Designing a minibinder against a Clostridiaceae ribosomal protein domain

The target is the ribosomal protein eL8/eL30/eS12/Gadd45 domain-containing protein from Clostridiaceae bacterium.

Target sequence: MTRQRQINRKVSSPEKAEPEAVWRMLGLAARAGRVLIGVEGVAKAVRRHKAQLVILAADAAADTAQKAKRLCQQAGVPIRQFGTKNEIGHWTGHTARAIAAVLDDGFGRRLTTLIDQIIEPAGKDRQMNNDVNTTLGG

Starting minibinder sequence: SPGPPITDKEIEELKNKPEVREVLADYGQAVIEGKGSSKFFAREFKKWLKEKGYTEPTPEKFIEFIFDLAKKWGFSKDDVLLLVEFFAESLNQ

Co-folded model of the target and the binder:
């Protein structure tokens, strides 16, 4: 019996993203050749307006993180701090890397959404568990 | 990190799942209409059509394209299911 979930194109957004969903999607984008890794490659992609999302490791060195955030802010490129250097490296097929750039608009938007669903509590999440659930129907 | 590459048997299994076919066909139609969520898949589909010598894009050809792409890039069955889920979510946007 396959354990694959039934896919439903008409379902609303999933309730919660899992961290593994981020990593599998990043890995898929990397296999498609739509991910650059490493400080120099990412900086180049950002300056050339090719980057649609930058993922920065939570354990990146502070000066690396500050420079990446400044560069992305100046270029108007979304940046998210998520995962570790080891995770970014592993899921993109490399050794540990502090930073990755996603080069495709679709993958970039999907990854941004998934990450935000996981980390949003730090930003005054309107999905707080007090009132916006849809339990009235059930 | 992906599992073993998808097999021809697994491709036939997925093609016979109506929910998989419907998502791929609907996303393929969106790409044909210029409404796809990803410039990458739109560009790669156009390129694949040319390589195959197809002159008319159809949703069925998009299904064929996705599984050809999966084999070319060594996607696992789980990778293909993740891609189908990505397409389904895009259609809900």
């Amino acid at each position: 019996m396959t354990r694959q979930r039934q896919i439903n194109r008409k379902v609303s957004s999933p309730e919660k993203a899992e961290p593994e969903a981020v990593w599998r999607m990043l890995g898929l984008a990397a296999r498609a050749g739509r991910v650059l890794i490493g400080v120099e490659g990412v900086a180049k992609a950002v300056r050339r307006h090719k980057a649609q999302l930058v993922i920065l490791a939570a354990d990146a060195a502070a000066d690396t993180a500050q420079k990446a955030k400044r560069l992305c802010q100046q270029a108007g490129v979304p940046i998210r701090q998520f995962g570790t250097k080891n995770e970014i490296g592993h899921w993109t097929g490399h050794t540990a890397r502090a930073i990755a750039a996603v080069l495709d608009d679709g993958f970039g938007r999907r990854l941004t959404t998934l990450i935000d669903q996981i980390i949003e509590p730090a930003g005054k999440d309107r999905q707080m568990n007090n009132d916006v659930n849809t339990t009235l129907g059930g | 990190s992906p599992g073993p590459p998808i097999t021809d048997k697994e491709i036939e299994e997925l093609k016979n799942k109506p929910e998989v076919r419907e998502v791929l066909a609907d996303y393929g139609q969106a790409v044909i209409e210029g409404k796809g969520s990803s410039k990458f898949f739109a560009r790669e589909f156009k390129k694949w059509l040319k390589e195959k010598g197809y002159t008319e894009p159809t949703p069925e050809k998009f299904i064929e394209f996705i599984f050809d792409l999966a084999k070319k890039w060594g996607f696992s069955k789980d990778d293909v299911l993740l891609l189908v889920e990505f397409f389904a979510e895009s259609l809900n946007q």

Nothing here is measured; every structure and outcome is a computed prediction.

1. Problem: Binder Q29, in helix 2, has no lasting contact with the target. With the starting design as the baseline, would Q29E be a gain or a loss for binding? Solution: A predicted loss, so the baseline stays. E29 also makes no lasting contact, but the binder shifts and its D78 loses a backbone hydrogen bond to target R24. Local contacts do not explain the shift.

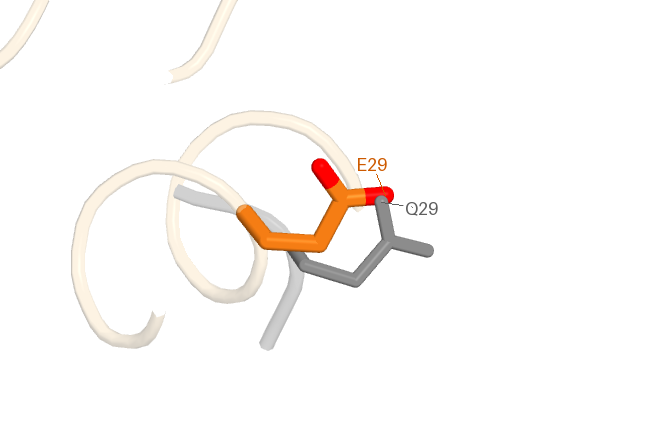
Q29E, with the old side chain gray and the new one orange; target residues, blue in close-ups, are too distant to appear here. These views use one predicted model apiece and draw its polar contacts as dashes; the text follows the consensus of the predictions, so the two can differ.

2. Problem: Binder loop residue S38 hydrogen-bonds to target D104, while binder K77 in helix 5 has no stable partner. Is binding impaired by S38Y/K77Q? Solution: Yes, severely, in the prediction. Q77 stays unengaged, and Y38 trades the hydrogen bond for contact with target G106 and F107. Binder S37 and K39 lose their backbone bonds to target R109 and D105, suggesting that the bulky ring disrupts this polar stretch.

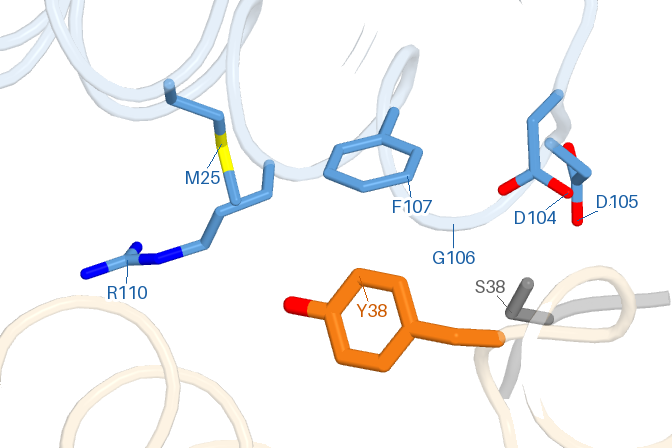
S38Y beside target M25, D104, D105, G106, F107 and R110.

3. Problem: Binder loop residue P2 only grazes target R31. If P2L were made, would binding suffer? Solution: No, it is predicted to hold steady, and the baseline stays. L2 brushes target R31 and W91, probably too lightly to bury much hydrophobic surface.

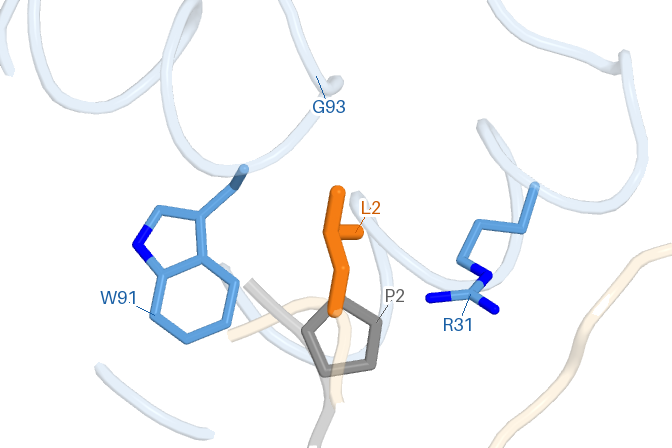
P2L near target R31, W91 and G93.

4. Problem: Binder loop residue F75 rests against target L28 and R31, while binder K77 has no regular contact. If we introduced F75M/K77R, should we expect the binder to improve? Solution: Yes, improvement is expected, and this mutant becomes the baseline. M75 keeps only target L28, and R77 remains free. Binder K39 gains a salt bridge to target D105, binder S76 a hydrogen bond to target R24, and binder W73 contact with target L28, though some other contacts lapse. Flexible methionine may let its neighbours settle better.

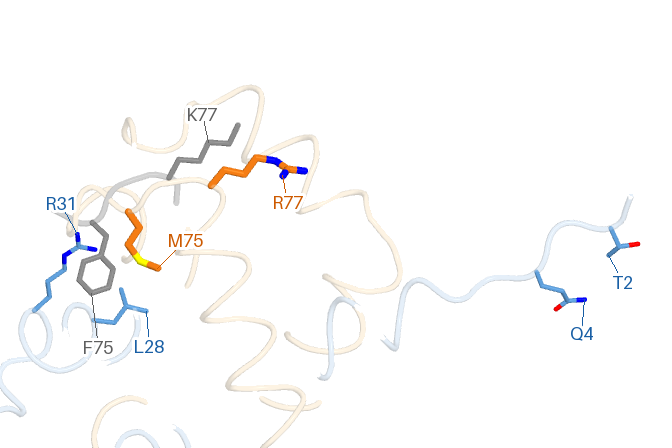
F75M/K77R with target T2, Q4, L28 and R31.

5. Problem: Binder E85, in helix 5, lies against target V11. Real talk, is E85L bad news for binding? Solution: Yes, predicted binding suffers. L85 touches target V11 and S13, but binder K39 loses its salt bridge and binder W73 leaves target L28. This largely polar stretch of the target may suit glutamate better.

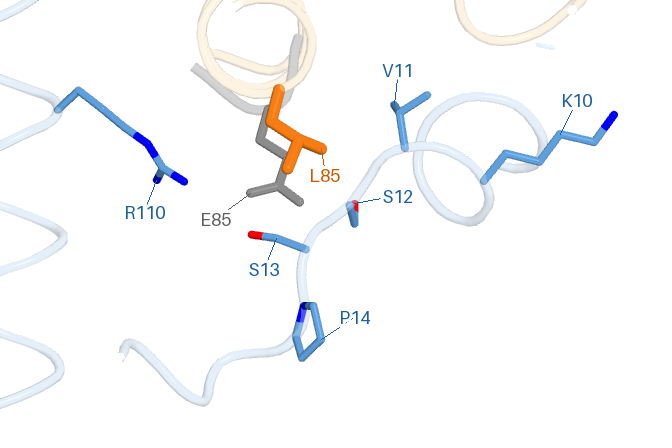
E85L beside target K10 through P14 and R110.

6. Problem: In binder helix 2, E19 leans on target I7 and V23 skims target V11. Should E19W/V23A be considered a downgrade from the baseline? Solution: No, it is computed to be a lateral move and is not kept. Neither new residue holds a contact, and a few contacts vanish elsewhere, so the old ones probably contribute little.

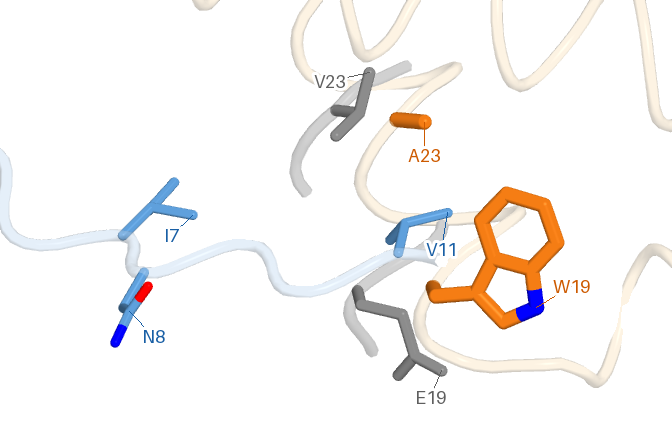
E19W/V23A with target I7, N8 and V11.

7. Problem: In binder helix 3, F40 contacts target A32 and R34 and bonds through its backbone to target D104, while binder F41 meets target F107. Would F40K/F41W be a gain or a loss? Solution: A large predicted loss. W41 still meets target F107, and K40 touches target D104 and hydrogen-bonds to the target's L103 backbone. The binder moves, and its S37, S38 and K39 lose polar contacts. Replacing a ring with a positive charge near target R34 is a plausible cause, though neither replacement is tested alone.

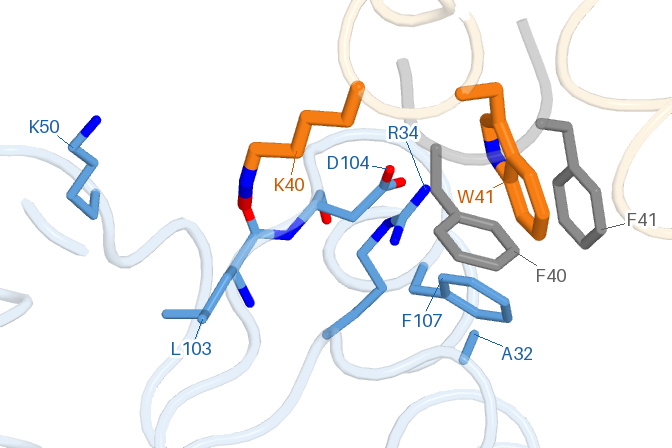
F40K/F41W among target A32, R34, K50, L103, D104 and F107.

8. Problem: Binder K39, in helix 3, bonds through its backbone to target D104 and D105 and forms a salt bridge with the latter. Binder S90, in helix 5, has no stable contact. Is binding impaired by K39H/S90A? Solution: Not at all; predicted binding is enhanced, making this the baseline. H39 keeps the backbone bonds and both hydrogen-bonds to and rests on target D105. A90 stays unengaged, while binder F86 reaches target F107. Either histidine's fit or alanine's preference for helices could be responsible.

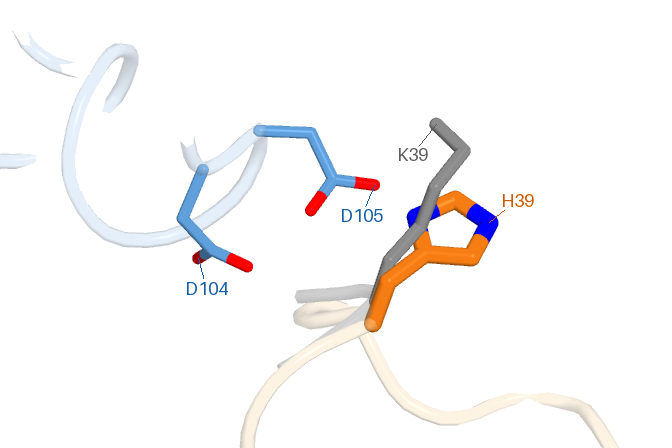
K39H with target D104 and D105.

9. Problem: Binder M75 sits against target L28. If M75F were made, would binding suffer? Solution: Yes, predicted binding would suffer greatly. F75 touches target L28 and regains R31, but the binder is displaced. This lone reversal supports methionine's role in mutant 4, perhaps because a rigid ring fits poorly despite touching more.

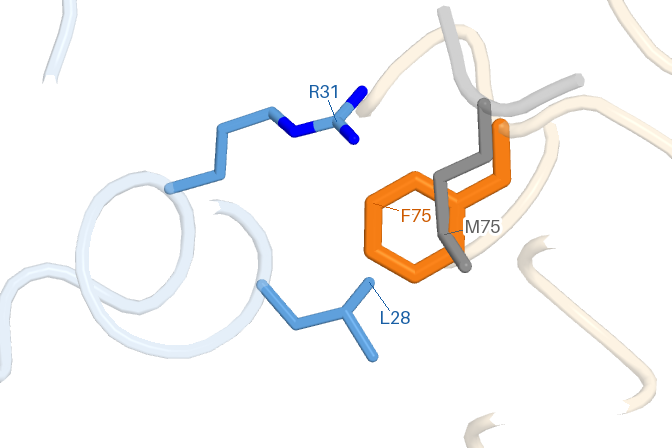
M75F with target L28 and R31.

10. Problem: Binder L83, in helix 5, just brushes target L28. If we introduced L83M, should we expect improvement? Solution: No, expect a decline. M83 touches that leucine just as lightly, and binder D78 regains a backbone bond to target R24. The contacts leave the decline unexplained.

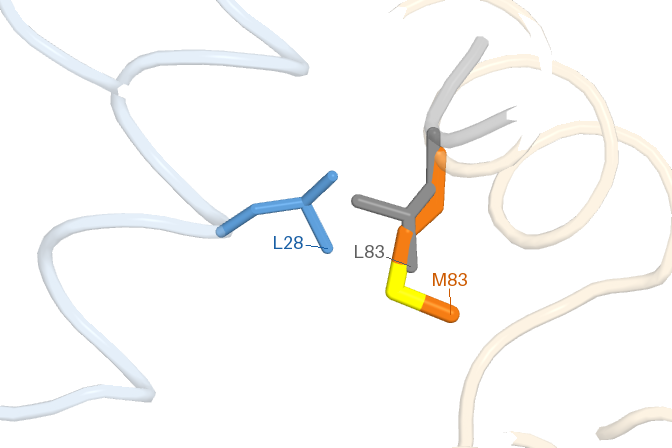
L83M beside target L28.

11. Problem: Binder W73, in helix 4, lies on target R31 and A32 and bonds through its backbone to that arginine. Frankly, is W73R bad news? Solution: No, good news: predicted binding rises, and this becomes the baseline. R73 touches target A32 and hydrogen-bonds to its backbone. Binder F40, D79 and L82 gain contact with target D104, R31 and L28 respectively, although D79 loses a salt bridge to target R24. Arginine may suit the end of this target helix, where backbone carbonyls tend to be exposed.

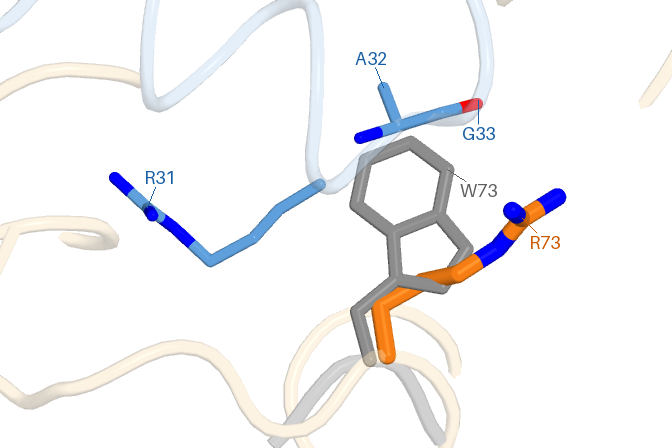
W73R with target R31, A32 and G33, the old binder overlaid on the new pose.

12. Problem: Binder H39 rests on and hydrogen-bonds to target D105, while binder A88 in helix 5 grazes target N8. Should H39K/A88K count as a downgrade? Solution: No, the predicted move is sideways, and the baseline stays. K39 still touches target D105 and keeps the backbone bond, while K88 finds no partner. Histidine's side-chain hydrogen bond appears dispensable.

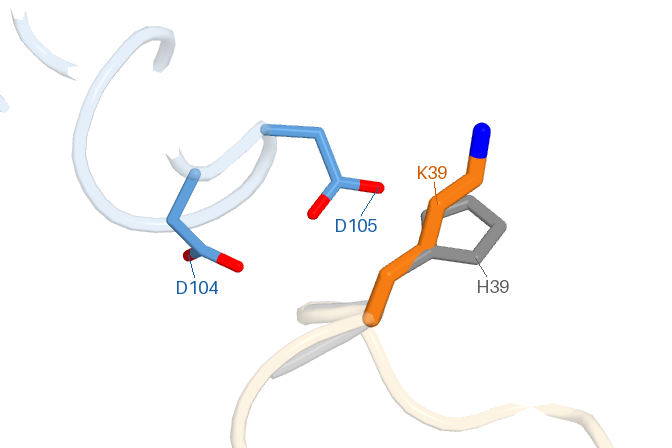
H39K with target D104 and D105.

13. Problem: Binder loop residue S37 bonds through its backbone to target G106 and R109, and binder M75 contacts target L28. Would S37K/M75V be a gain or a loss? Solution: A predicted loss. Both positions keep those contacts, but the binder shifts, and its R73, D79 and L83 lose packing against target A32, R31 and L28 respectively. Short, branched valine may substitute poorly for methionine, though K37 could share the blame.

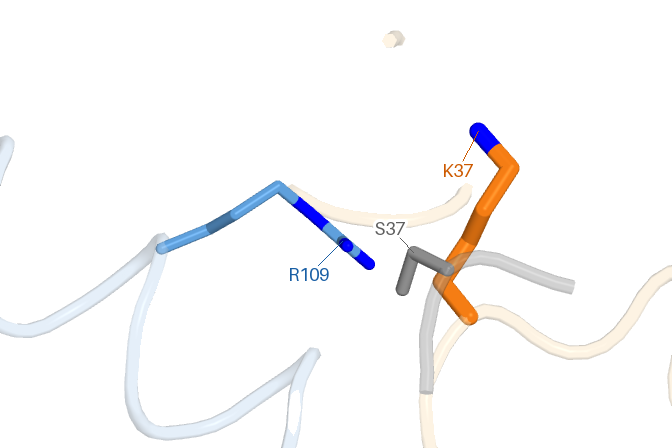
S37K beside target R109.

14. Problem: Binder D78, in helix 5, scarcely reaches target R24. Is binding impaired by D78S? Solution: No, predicted binding is preserved, and the baseline stays. S78 hydrogen-bonds to target R24 while binder R73 loses packing against target A32, changes that may offset each other.

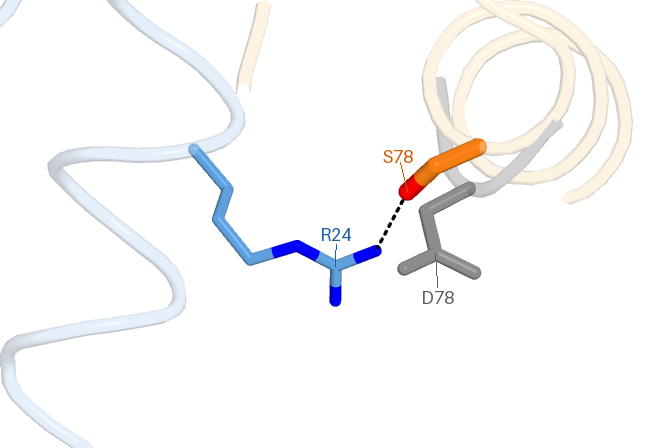
D78S beside target R24.

15. Problem: Binder E89, in helix 5, lies along target R110. If E89N were made, would binding suffer? Solution: No, it is expected to hold steady, leaving the baseline unchanged. N89 keeps the contact even as the binder repositions, suggesting that negative charge is unnecessary here.

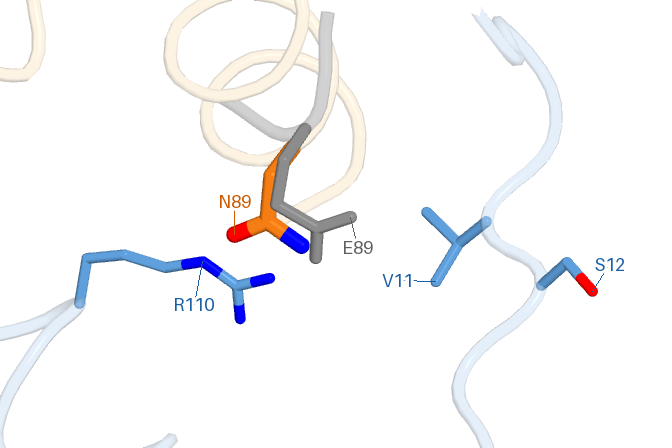
E89N with target V11, S12 and R110.

16. Problem: Binder R73 touches target A32 and bonds to its backbone. Binder D79, in helix 5, contacts target L28 and R31, forming a salt bridge with the latter. Should we expect R73S/D79E to improve the binder? Solution: No, expect a steep decline. S73 gives up target A32 for a backbone bond to target R31, and E79 keeps the salt bridge but leaves target L28. Serine is probably too short to do arginine's job.

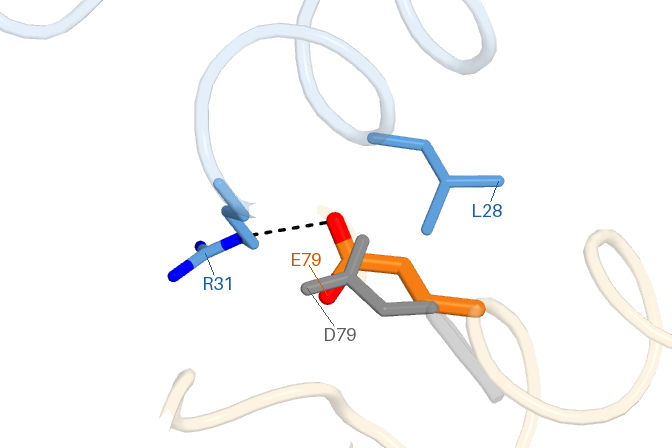
D79E with target L28 and R31.

17. Problem: Binder D79 touches target L28 and pairs with target R31. Real talk, is D79E alone bad news? Solution: No, the prediction is neutral, and the baseline stays. E79 retains the salt bridge but not the packing, while binder R73 gains contact with target R31. This points to R73S as the main liability in mutant 16.

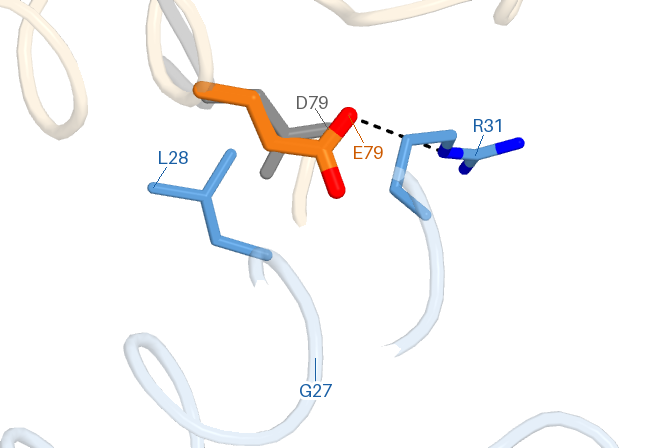
D79E with target G27, L28 and R31.

18. Problem: Binder H39 touches and hydrogen-bonds to target D105, while binder K72 in helix 4 has no persistent contact. Should H39K/K72R be considered a downgrade? Solution: No, it is modelled as essentially lateral and is not kept. K39 preserves the packing and backbone bond, and R72 stays free. Lysine again seems as suitable as histidine, hinting that S90A, never tested alone, matters in mutant 8.

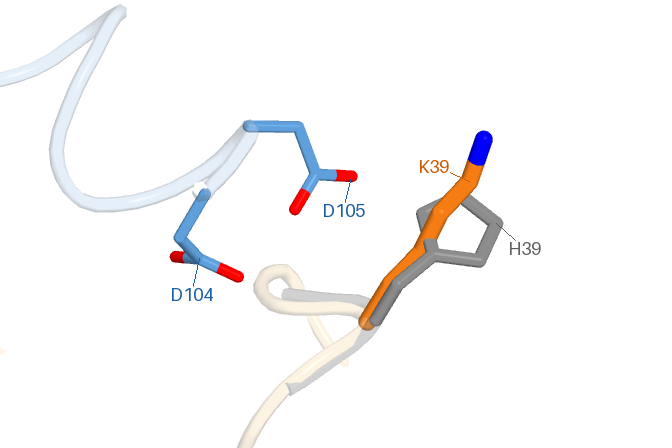
H39K beside target D104 and D105.

19. Problem: Binder P2 now has no lasting contact, while binder F86 in helix 5 nestles among target M25, G106, F107 and R110. Would P2S/F86Y be a gain or a loss? Solution: A large predicted loss. S2 stays unengaged, Y86 loses target F107 but keeps the rest, and binder E89 leaves target R110. The likeliest cause is a hydroxyl pushed into a mostly hydrophobic site, although F86Y is not tested alone.

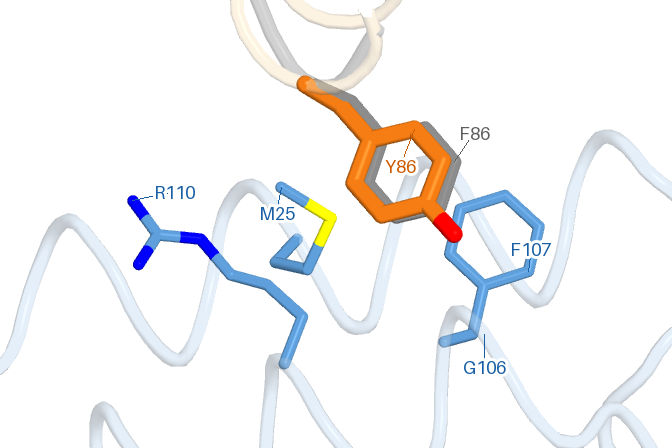
F86Y with target M25, G106, F107 and R110, the old binder overlaid on the new pose.

The best design overall is mutant 11, carrying K39H/W73R/F75M/K77R/S90A. It is predicted to be far better than the start, and its interface is modelled with confidence.

Final sequence: SPGPPITDKEIEELKNKPEVREVLADYGQAVIEGKGSSHFFAREFKKWLKEKGYTEPTPEKFIEFIFDLAKKRGMSRDDVLLLVEFFAEALNQ

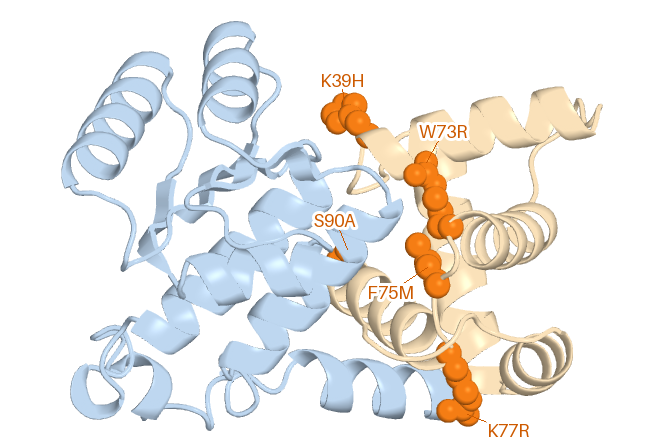
The final complex, with the target pale blue, the binder pale orange and the side chains that differ from the start as orange spheres.

What does this target want from a binder? The predictions favor hydrophobic cover for target M25, L28, A32 and F107, supplied by binder F40, F41, M75, L82, L83 and F86. At binder position 75, flexible methionine is strongly preferred to phenylalanine, whereas at 83 leucine beats methionine.

Around this core, they favor binder residues 37 to 40 hydrogen-bonding, largely through their backbone, to target D104, D105, G106 and R109, with a small serine at 38 and either histidine or lysine at 39. Binder position 73 does best with arginine reaching the target's A32 backbone, and position 79 accepts either acidic residue opposite target R31.

The predictions argue against leucine at binder position 85 and serine at 73. Less certainly, because they come in pairs with other replacements, they also disfavor tyrosine at 38 or 86, lysine at 40 and valine at 75. An added contact is not enough to improve predicted binding, so judge each replacement by what its neighbours keep as well.